# Design review: an antibody Fv against a Flavobacteriales acid protease

The target was an acid protease from Flavobacteriales, possibly a single domain of it: MSLSIYEQDPFIIKCSILKTKHLTCKISINGVEGLFLVDSGASNSCIEIESEKKFKLDKYKKSYSASGAAKEKFDVLKSKKVEISHEKIVVEKLNFLLIDMKPINTAINESESIIVDGILGADFLVKKKVVLDYKKLTMTF

The starting Fv, with heavy (HC) and light (LC) chains each numbered sequentially: VH: EVQLVESGGGLVQPGGSLRLSCAASGFTIFNFSIHWVRQAPGKGLEWVASIYEFEGMKYYADSVKGRFTISADTSKNTAYLQMNSLRAEDTAVYYCAREDLLSLGYWGQGTLVTVSS VL: DIQMTQSPSSLSASVGDRVTITCRASQRVDDDYLVAWYQQKPGKAPKLLIYSDDRLHSGVPSRFSGSRSGTDFTLTISSLQPEDFATYYCQQYDVVAQFTFGQGTKVEIK

Folding the sequences together gives this model.
């Protein structure tokens, strides 16, 4: 049998679990470490709009109409492709929506003493074929 | 068992209003994106709107922006579609569905909305 | 806006036939398009068959498969069964939580 398929070893990221049962993990965006909520229910991965400078984000000029709990309608911007890395190893490039994370962080802070910088959503999880292990608290791909 | 049940469809005149409900069971709607998809008689599927309560975000198709409002009541585990300024082209079966991994894995049975004078 | 064009719009086939349906996206902004496939029978809600281009939804028979080549996405039924006569839709996820469906392909008994 002649196999030319080169399989890569799985990449493993340690996570923590919140009282809400959501996983969080540390990843770097353009080389800057942040804390991210892992949420398969979120269609798009997101970053806090006020962290644009922190993560060295660039964005498209086109805006998208959305509405949130605090605002009837507002515009959402999309970042250009950014590098996601863990322990200095680039694992993917992804576009992020820039949103106001304050409502989510407020809800989390009522039971936790942490602030998340964004969300890794279904777009990342599907693209990387991620397996979430709630016993080991890992994200594997 | 995950189930979604739509209700509130009916006959309405152009310019009128109607509110659809999507009662969910077997999961908590707060933790999932809930979508409305419609299908005009003899036509294909058209995405309408979505809501994800955990993020507090709502999205709308261009064809319904400004006329339709999606909402949810977590205490009743129910999503809603408020449809105002209805037009003949809004005539369709309206489905609600739950999103999993960028696709719609669970659908209700649909409720018919007819906009006719 | 990304539009999804399915071909053919309809086809006739016999039990046991291999059936191929193609869905093409109208424009590319990034290479991150992900496509799902749905089956719908008259008077029923759609059912998810394939997600993420090529992954079978739970309970879907292995005769269904999906693939992509550039902006062309393909649903294949390797050996058509009597219960597979239905209308099939592709669906693409737009980056900003917006879904787009193809116009449908009706598979009929020959």

All structures and effects on binding described here were computational predictions, and none was measured.

## The heavy-chain loops near target S40 and G41

The first mutant carried HC L101->F in CDR-H3, where leucine had rested against V126 on a target helix. Against the working design, at this point the starting Fv, it lost on predicted affinity. Phenylalanine kept target V126 and reached S40 and L125, and new contacts appeared elsewhere, including a salt bridge from LC D54 to target K129. However, HC L102 came away from target D123, and the light chain lost packing against target K78 and K81. The larger ring may have shifted its neighbours, and leucine stayed.

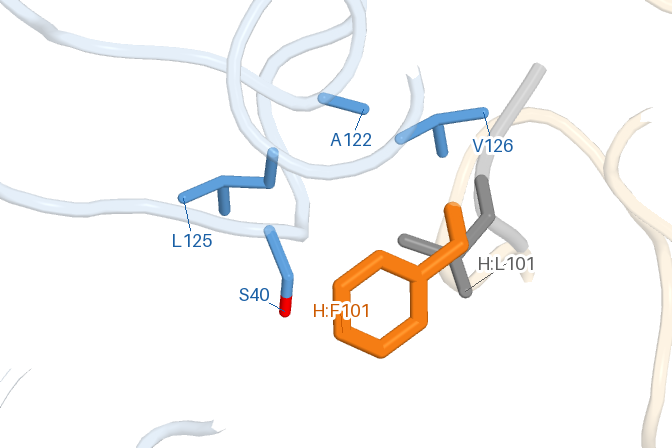
HC L101->F beside target S40, A122, L125 and V126, with the old side chain in gray, the new one in orange and target residues in blue. Each close-up shows one of several predicted models, with close polar atoms joined by dashes; the discussion ignores those that don't recur across predictions.

HC S33->T altered a CDR-H1 serine that hydrogen-bonded to the backbone of target G41. The mutation brought a predicted gain in affinity and entered the working design. Threonine kept that bond, while LC V95 gained contact with target Y64 and LC D30 left target K81. The branched side chain plausibly held the hydroxyl more firmly in position.

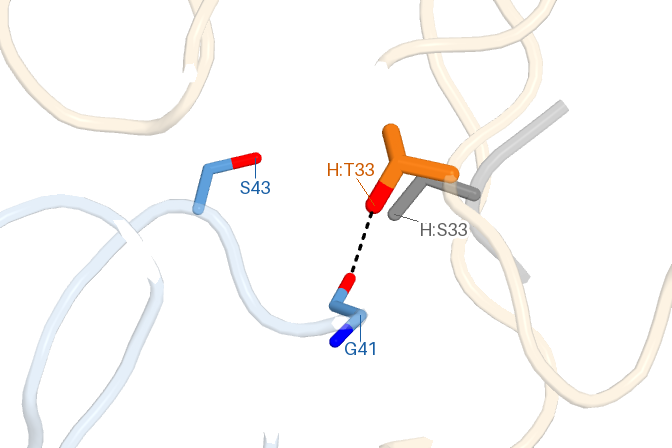
HC S33->T with target G41 and S43.

## CDR-L1 and the target strand around Y64

LC D31->E lengthened a CDR-L1 aspartate that only grazed target K81 and N95. Had it gone ahead, the working design would have been matched as a predicted binder, so aspartate remained. Glutamate found no lasting partner, which suggested that extra reach was of little use here.

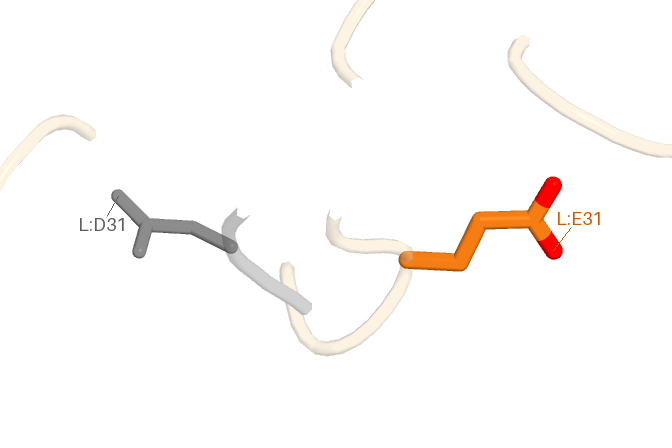
LC D31->E, with the old binder laid onto the new pose and no target residue near enough to draw.

HC Y59->F removed the hydroxyl from a CDR-H2 tyrosine lying against target A66. This mutant was predicted to hold the target as well as the working design did. Phenylalanine made the same contact, so the ring probably mattered more than the hydroxyl. Tyrosine was retained.

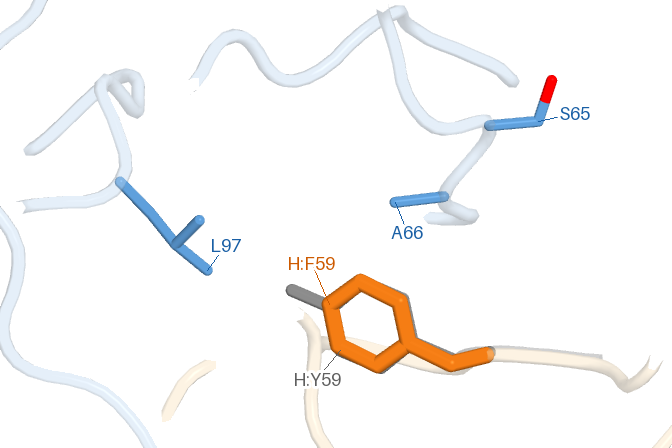
HC Y59->F with target S65, A66 and L97.

LC V95->F enlarged a CDR-L3 valine that touched target Y64 and K78. The computed call was that binding went up, and the mutation was carried forward. Phenylalanine preserved those contacts and added target N44 and L97. The ring appeared to fill space that valine had left open, burying more nonpolar surface among the target's aromatic and aliphatic side chains.

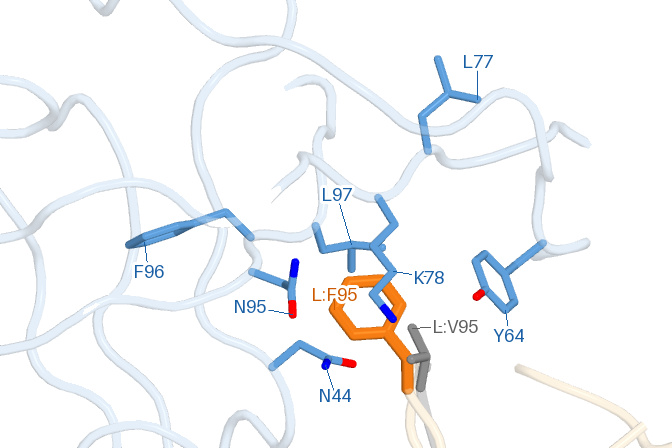
LC V95->F among target N44, Y64, L77, K78, N95, F96 and L97.

LC Y33->A cut back a CDR-L1 tyrosine that had no consistent contact with the target. Against the working design, the mutant tied on predicted affinity and was set aside. Alanine made no lasting contact either, as expected for a side chain outside the binding surface.

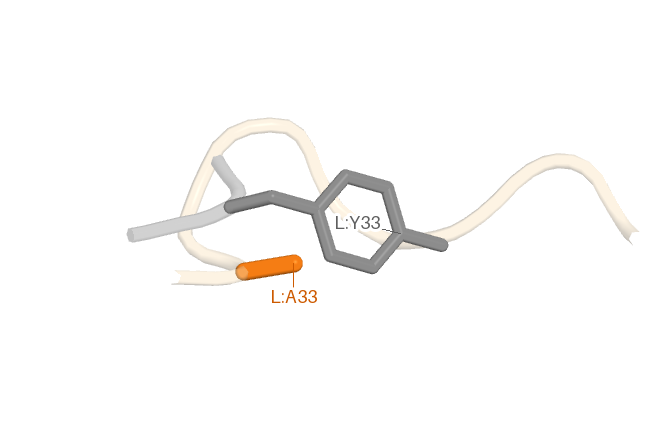
LC Y33->A, with no target residue close enough to show.

## CDR-H2 and the neighbouring edge of CDR-H1

HC F54->M replaced a CDR-H2 ring that sat against target H22, L37 and D39. The result was a predicted loss of affinity, and phenylalanine stayed. Methionine held on to target H22 alone. A close approach of like charges between HC E55 and target D39 also disappeared, but apparently did not compensate. A flexible chain probably covered this patch less well than a broad, rigid ring.

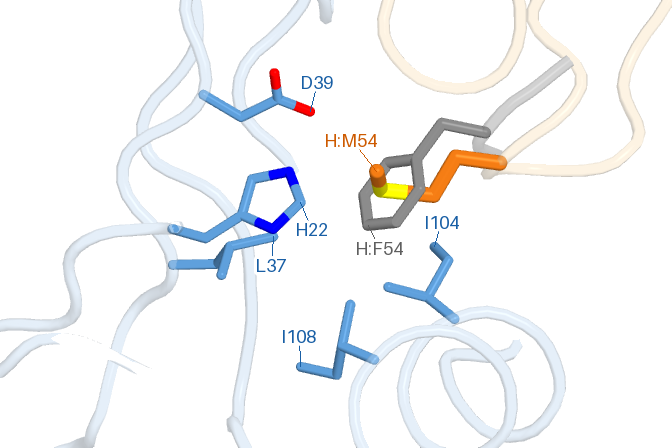
HC F54->M with target H22, L37, D39, I104 and I108.

The next mutant combined HC N31->D in CDR-H1 with HC K58->A in CDR-H2. The asparagine had only brushed target G41, while the lysine had leaned on target S67 and shared a main-chain hydrogen bond with it. With both mutations in place, the working design was outperformed as a predicted binder, and the pair was adopted.

HC D31 remained marginal, and HC A58 kept the main-chain bond without the packing. Nearby, HC E55 and M57 gained contact with target I99, and HC Y59 with target L97. HC E55 also moved away from target I119 and from the like charge of target D39. CDR-H2 may have settled closer to the hydrophobic strand with less repulsion, but neither mutation was tested alone, so neither could take the credit.

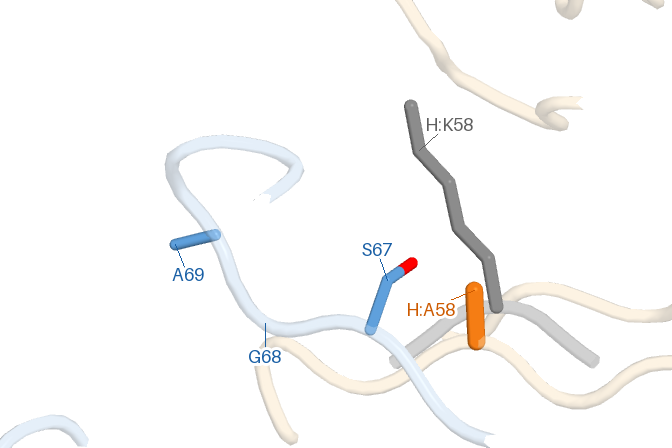
HC K58->A with target S67, G68 and A69.

HC D31->E then extended the new aspartate at the fringe of target G41. The Fv bearing it was modelled to bind as well as the working design, which was left unchanged. Glutamate still only skimmed target G41, and HC M57 lost its contact with target I99. The length of the acid seemed unimportant at this peripheral site.

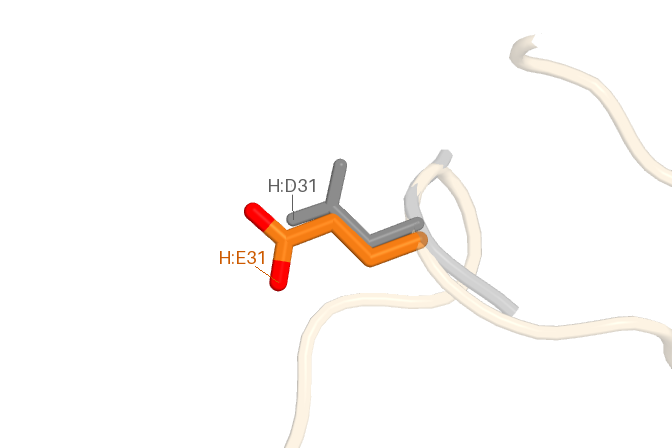
HC D31->E, with no target residue within drawing distance.

HC Y52->L replaced a CDR-H2 tyrosine that hydrogen-bonded to target D39 and lay across D39, G41 and A42 in the same target loop. The computed call was that binding fell sharply, and the mutant was dropped. Leucine touched only target A42. The CDR-H2 contacts with target L97 and I99 disappeared, and HC E55 returned to target I119. Hydrophobicity alone apparently could not replace a ring that both covered the loop and presented a hydroxyl to its aspartate.

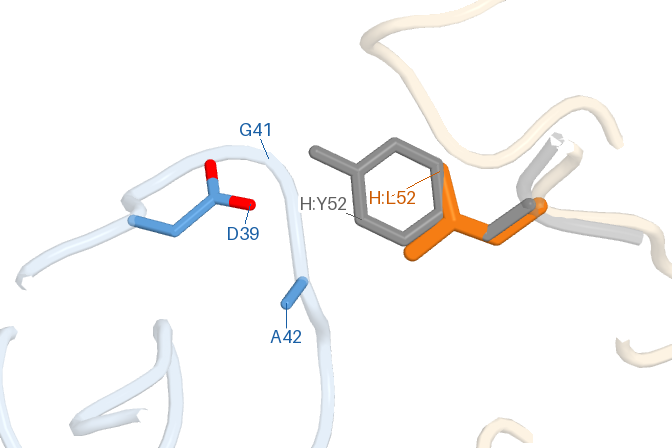
HC Y52->L with target D39, G41 and A42.

## CDR-L3 and the patch around target H22

LC Q98->D placed an acid in CDR-L3, where glutamine had made only glancing contact with target Y64. Against the working design, it tied on predicted affinity and was not kept. Aspartate had no stable partner, and a hydrogen bond from framework residue HC K65 to target S65 was lost. Neither that bond nor the glutamine seemed to contribute much.

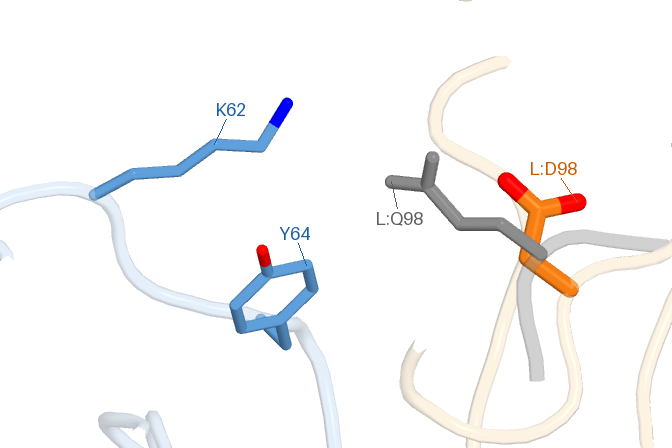
LC Q98->D with target K62 and Y64.

HC F54->L was paired with LC V96->A. The phenylalanine had by now been touching target H22, L37 and I104. The CDR-L3 valine had contacted target Y64 and L97 and bonded through its backbone to target N44. The pair gave a predicted loss of affinity and was discarded.

Leucine retained only target H22, while alanine kept the backbone bond and target Y64 but lost L97. HC M57 also left target I99, and HC Y60 lost its packing against target S65 and A66. Reduced hydrophobic coverage was the likely cause. The pattern resembled that of HC F54->M, although the cost could not be divided between the two mutations.

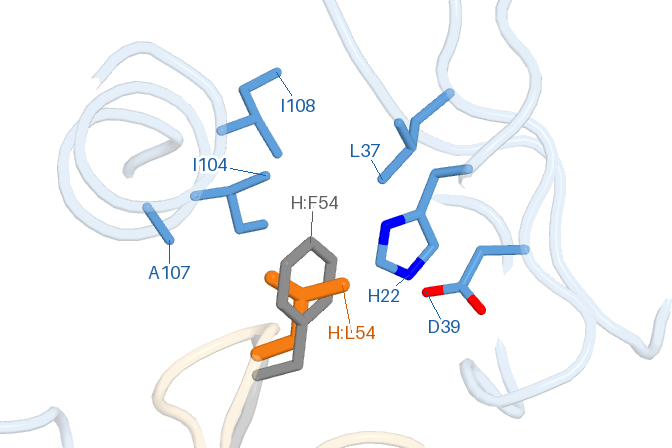
HC F54->L with target H22, L37, D39, I104, A107 and I108.

LC Y93->D replaced a CDR-L3 tyrosine that rested on target S43 and hydrogen-bonded to target N44. Had it been adopted, it would have matched the working design in predicted binding, so tyrosine stayed. Aspartate made no persistent contact, and the bond from HC K65 to target S65 was again absent. The contacts did not explain why these losses were tolerated.

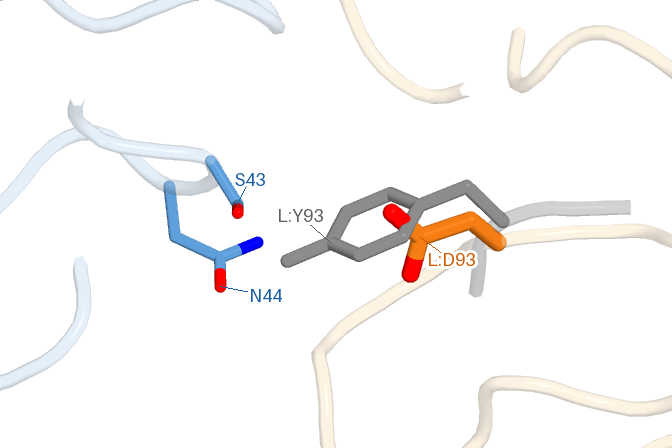
LC Y93->D with target S43 and N44.

## The target's D39 loop and the adjacent helix

HC Y52->D put a short acid in place of the tyrosine that bonded to target D39 and covered target G41 and A42. This Fv was predicted to hold the target far less well than the working design and was not retained. Aspartate scarcely reached target G41 and A42. HC T33 lost its bond to target G41, and HC E55 and Y59 lost target I99 and L97, respectively. As with leucine, removing the ring and hydroxyl was the likely cause, perhaps compounded by a negative charge near target D39.

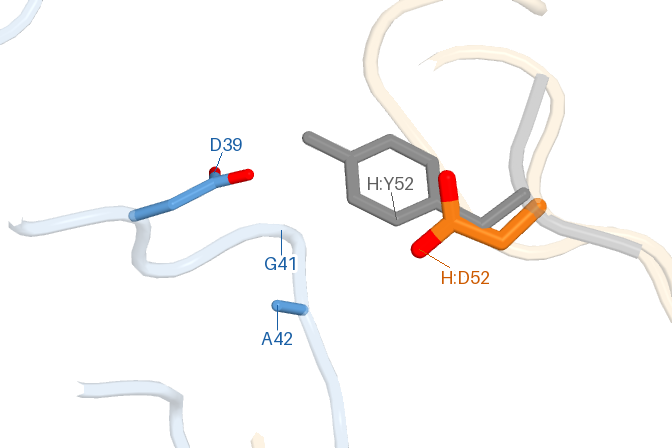
HC Y52->D with target D39, G41 and A42.

HC Y52->E came together with HC Y59->G, changing both the tyrosine on the target's D39 loop and the one against target A66 and L97. The computed call was a steep drop in binding, and the working design stood. Glutamate hydrogen-bonded to target S43 but made none of the tyrosine's contacts, and glycine had no stable contact. HC E55 shifted from target I99 and I104 toward target A42 and the like-charged D39, while HC Y60 lost its main-chain bond to target S65. The other HC Y52 mutants suggested that losing that tyrosine could have sufficed, leaving the cost of glycine unknown.

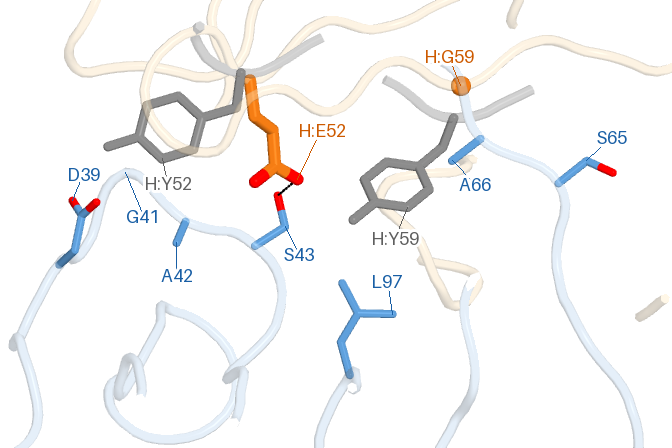
HC Y52->E and HC Y59->G with target D39, G41, A42, S43, S65, A66 and L97.

HC L101->M changed the CDR-H3 leucine that touched target V126. Against the working design, it tied on predicted affinity, and leucine was kept. Methionine made the same contact. Together with the phenylalanine result, this suggested room for a medium-sized nonpolar chain but a poorer fit for a bulky ring.

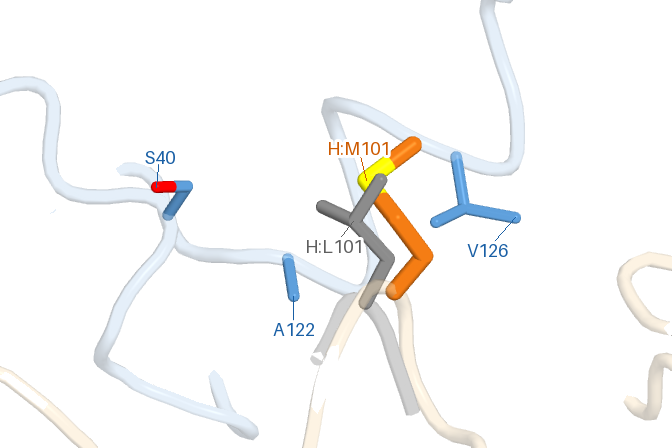
HC L101->M with target S40, A122 and V126.

## The whole interface

The best design carried HC N31->D, HC S33->T, HC K58->A and LC V95->F. Its predicted binding was far better than that of the starting Fv, and its interface was modelled with confidence.

Its sequence was: VH: EVQLVESGGGLVQPGGSLRLSCAASGFTIFDFTIHWVRQAPGKGLEWVASIYEFEGMAYYADSVKGRFTISADTSKNTAYLQMNSLRAEDTAVYYCAREDLLSLGYWGQGTLVTVSS VL: DIQMTQSPSSLSASVGDRVTITCRASQRVDDDYLVAWYQQKPGKAPKLLIYSDDRLHSGVPSRFSGSRSGTDFTLTISSLQPEDFATYYCQQYDFVAQFTFGQGTKVEIK

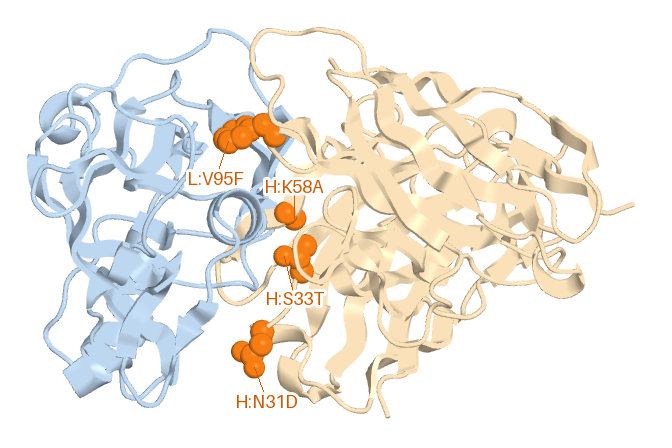
The final complex, with the target in pale blue, the binder in pale orange and side chains that differ from the start as orange spheres.

Above all, the predictions favored tyrosine at HC 52, with its ring on the target's D39 loop and a hydrogen bond to that aspartate. They preferred threonine to serine at HC 33, against the backbone of target G41. Phenylalanine suited both HC 54, over target H22, L37 and I104, and LC 95, among target N44, Y64, K78 and L97. At HC 101, leucine or methionine served against target V126, and either tyrosine or phenylalanine served at HC 59.

The predictions also favored HC D31 and A58 as a pair, with CDR-H2 and the adjoining framework bonded main chain to main chain along target S65, S67 and A69. HC E99 and L102 near target S43, and the salt bridges from LC D32 to target K81 and K127, appeared in both the starting and final models but were never tested. The substitutions tried at LC 31, 33, 93 and 98 made little predicted difference.

The models argued most strongly against leucine or an acid at HC 52. They also disfavored methionine at HC 54, shrinking HC 54 and LC 96 together, and phenylalanine at HC 101. Added bulk was favored where it extended existing contacts without displacing those of its neighbours.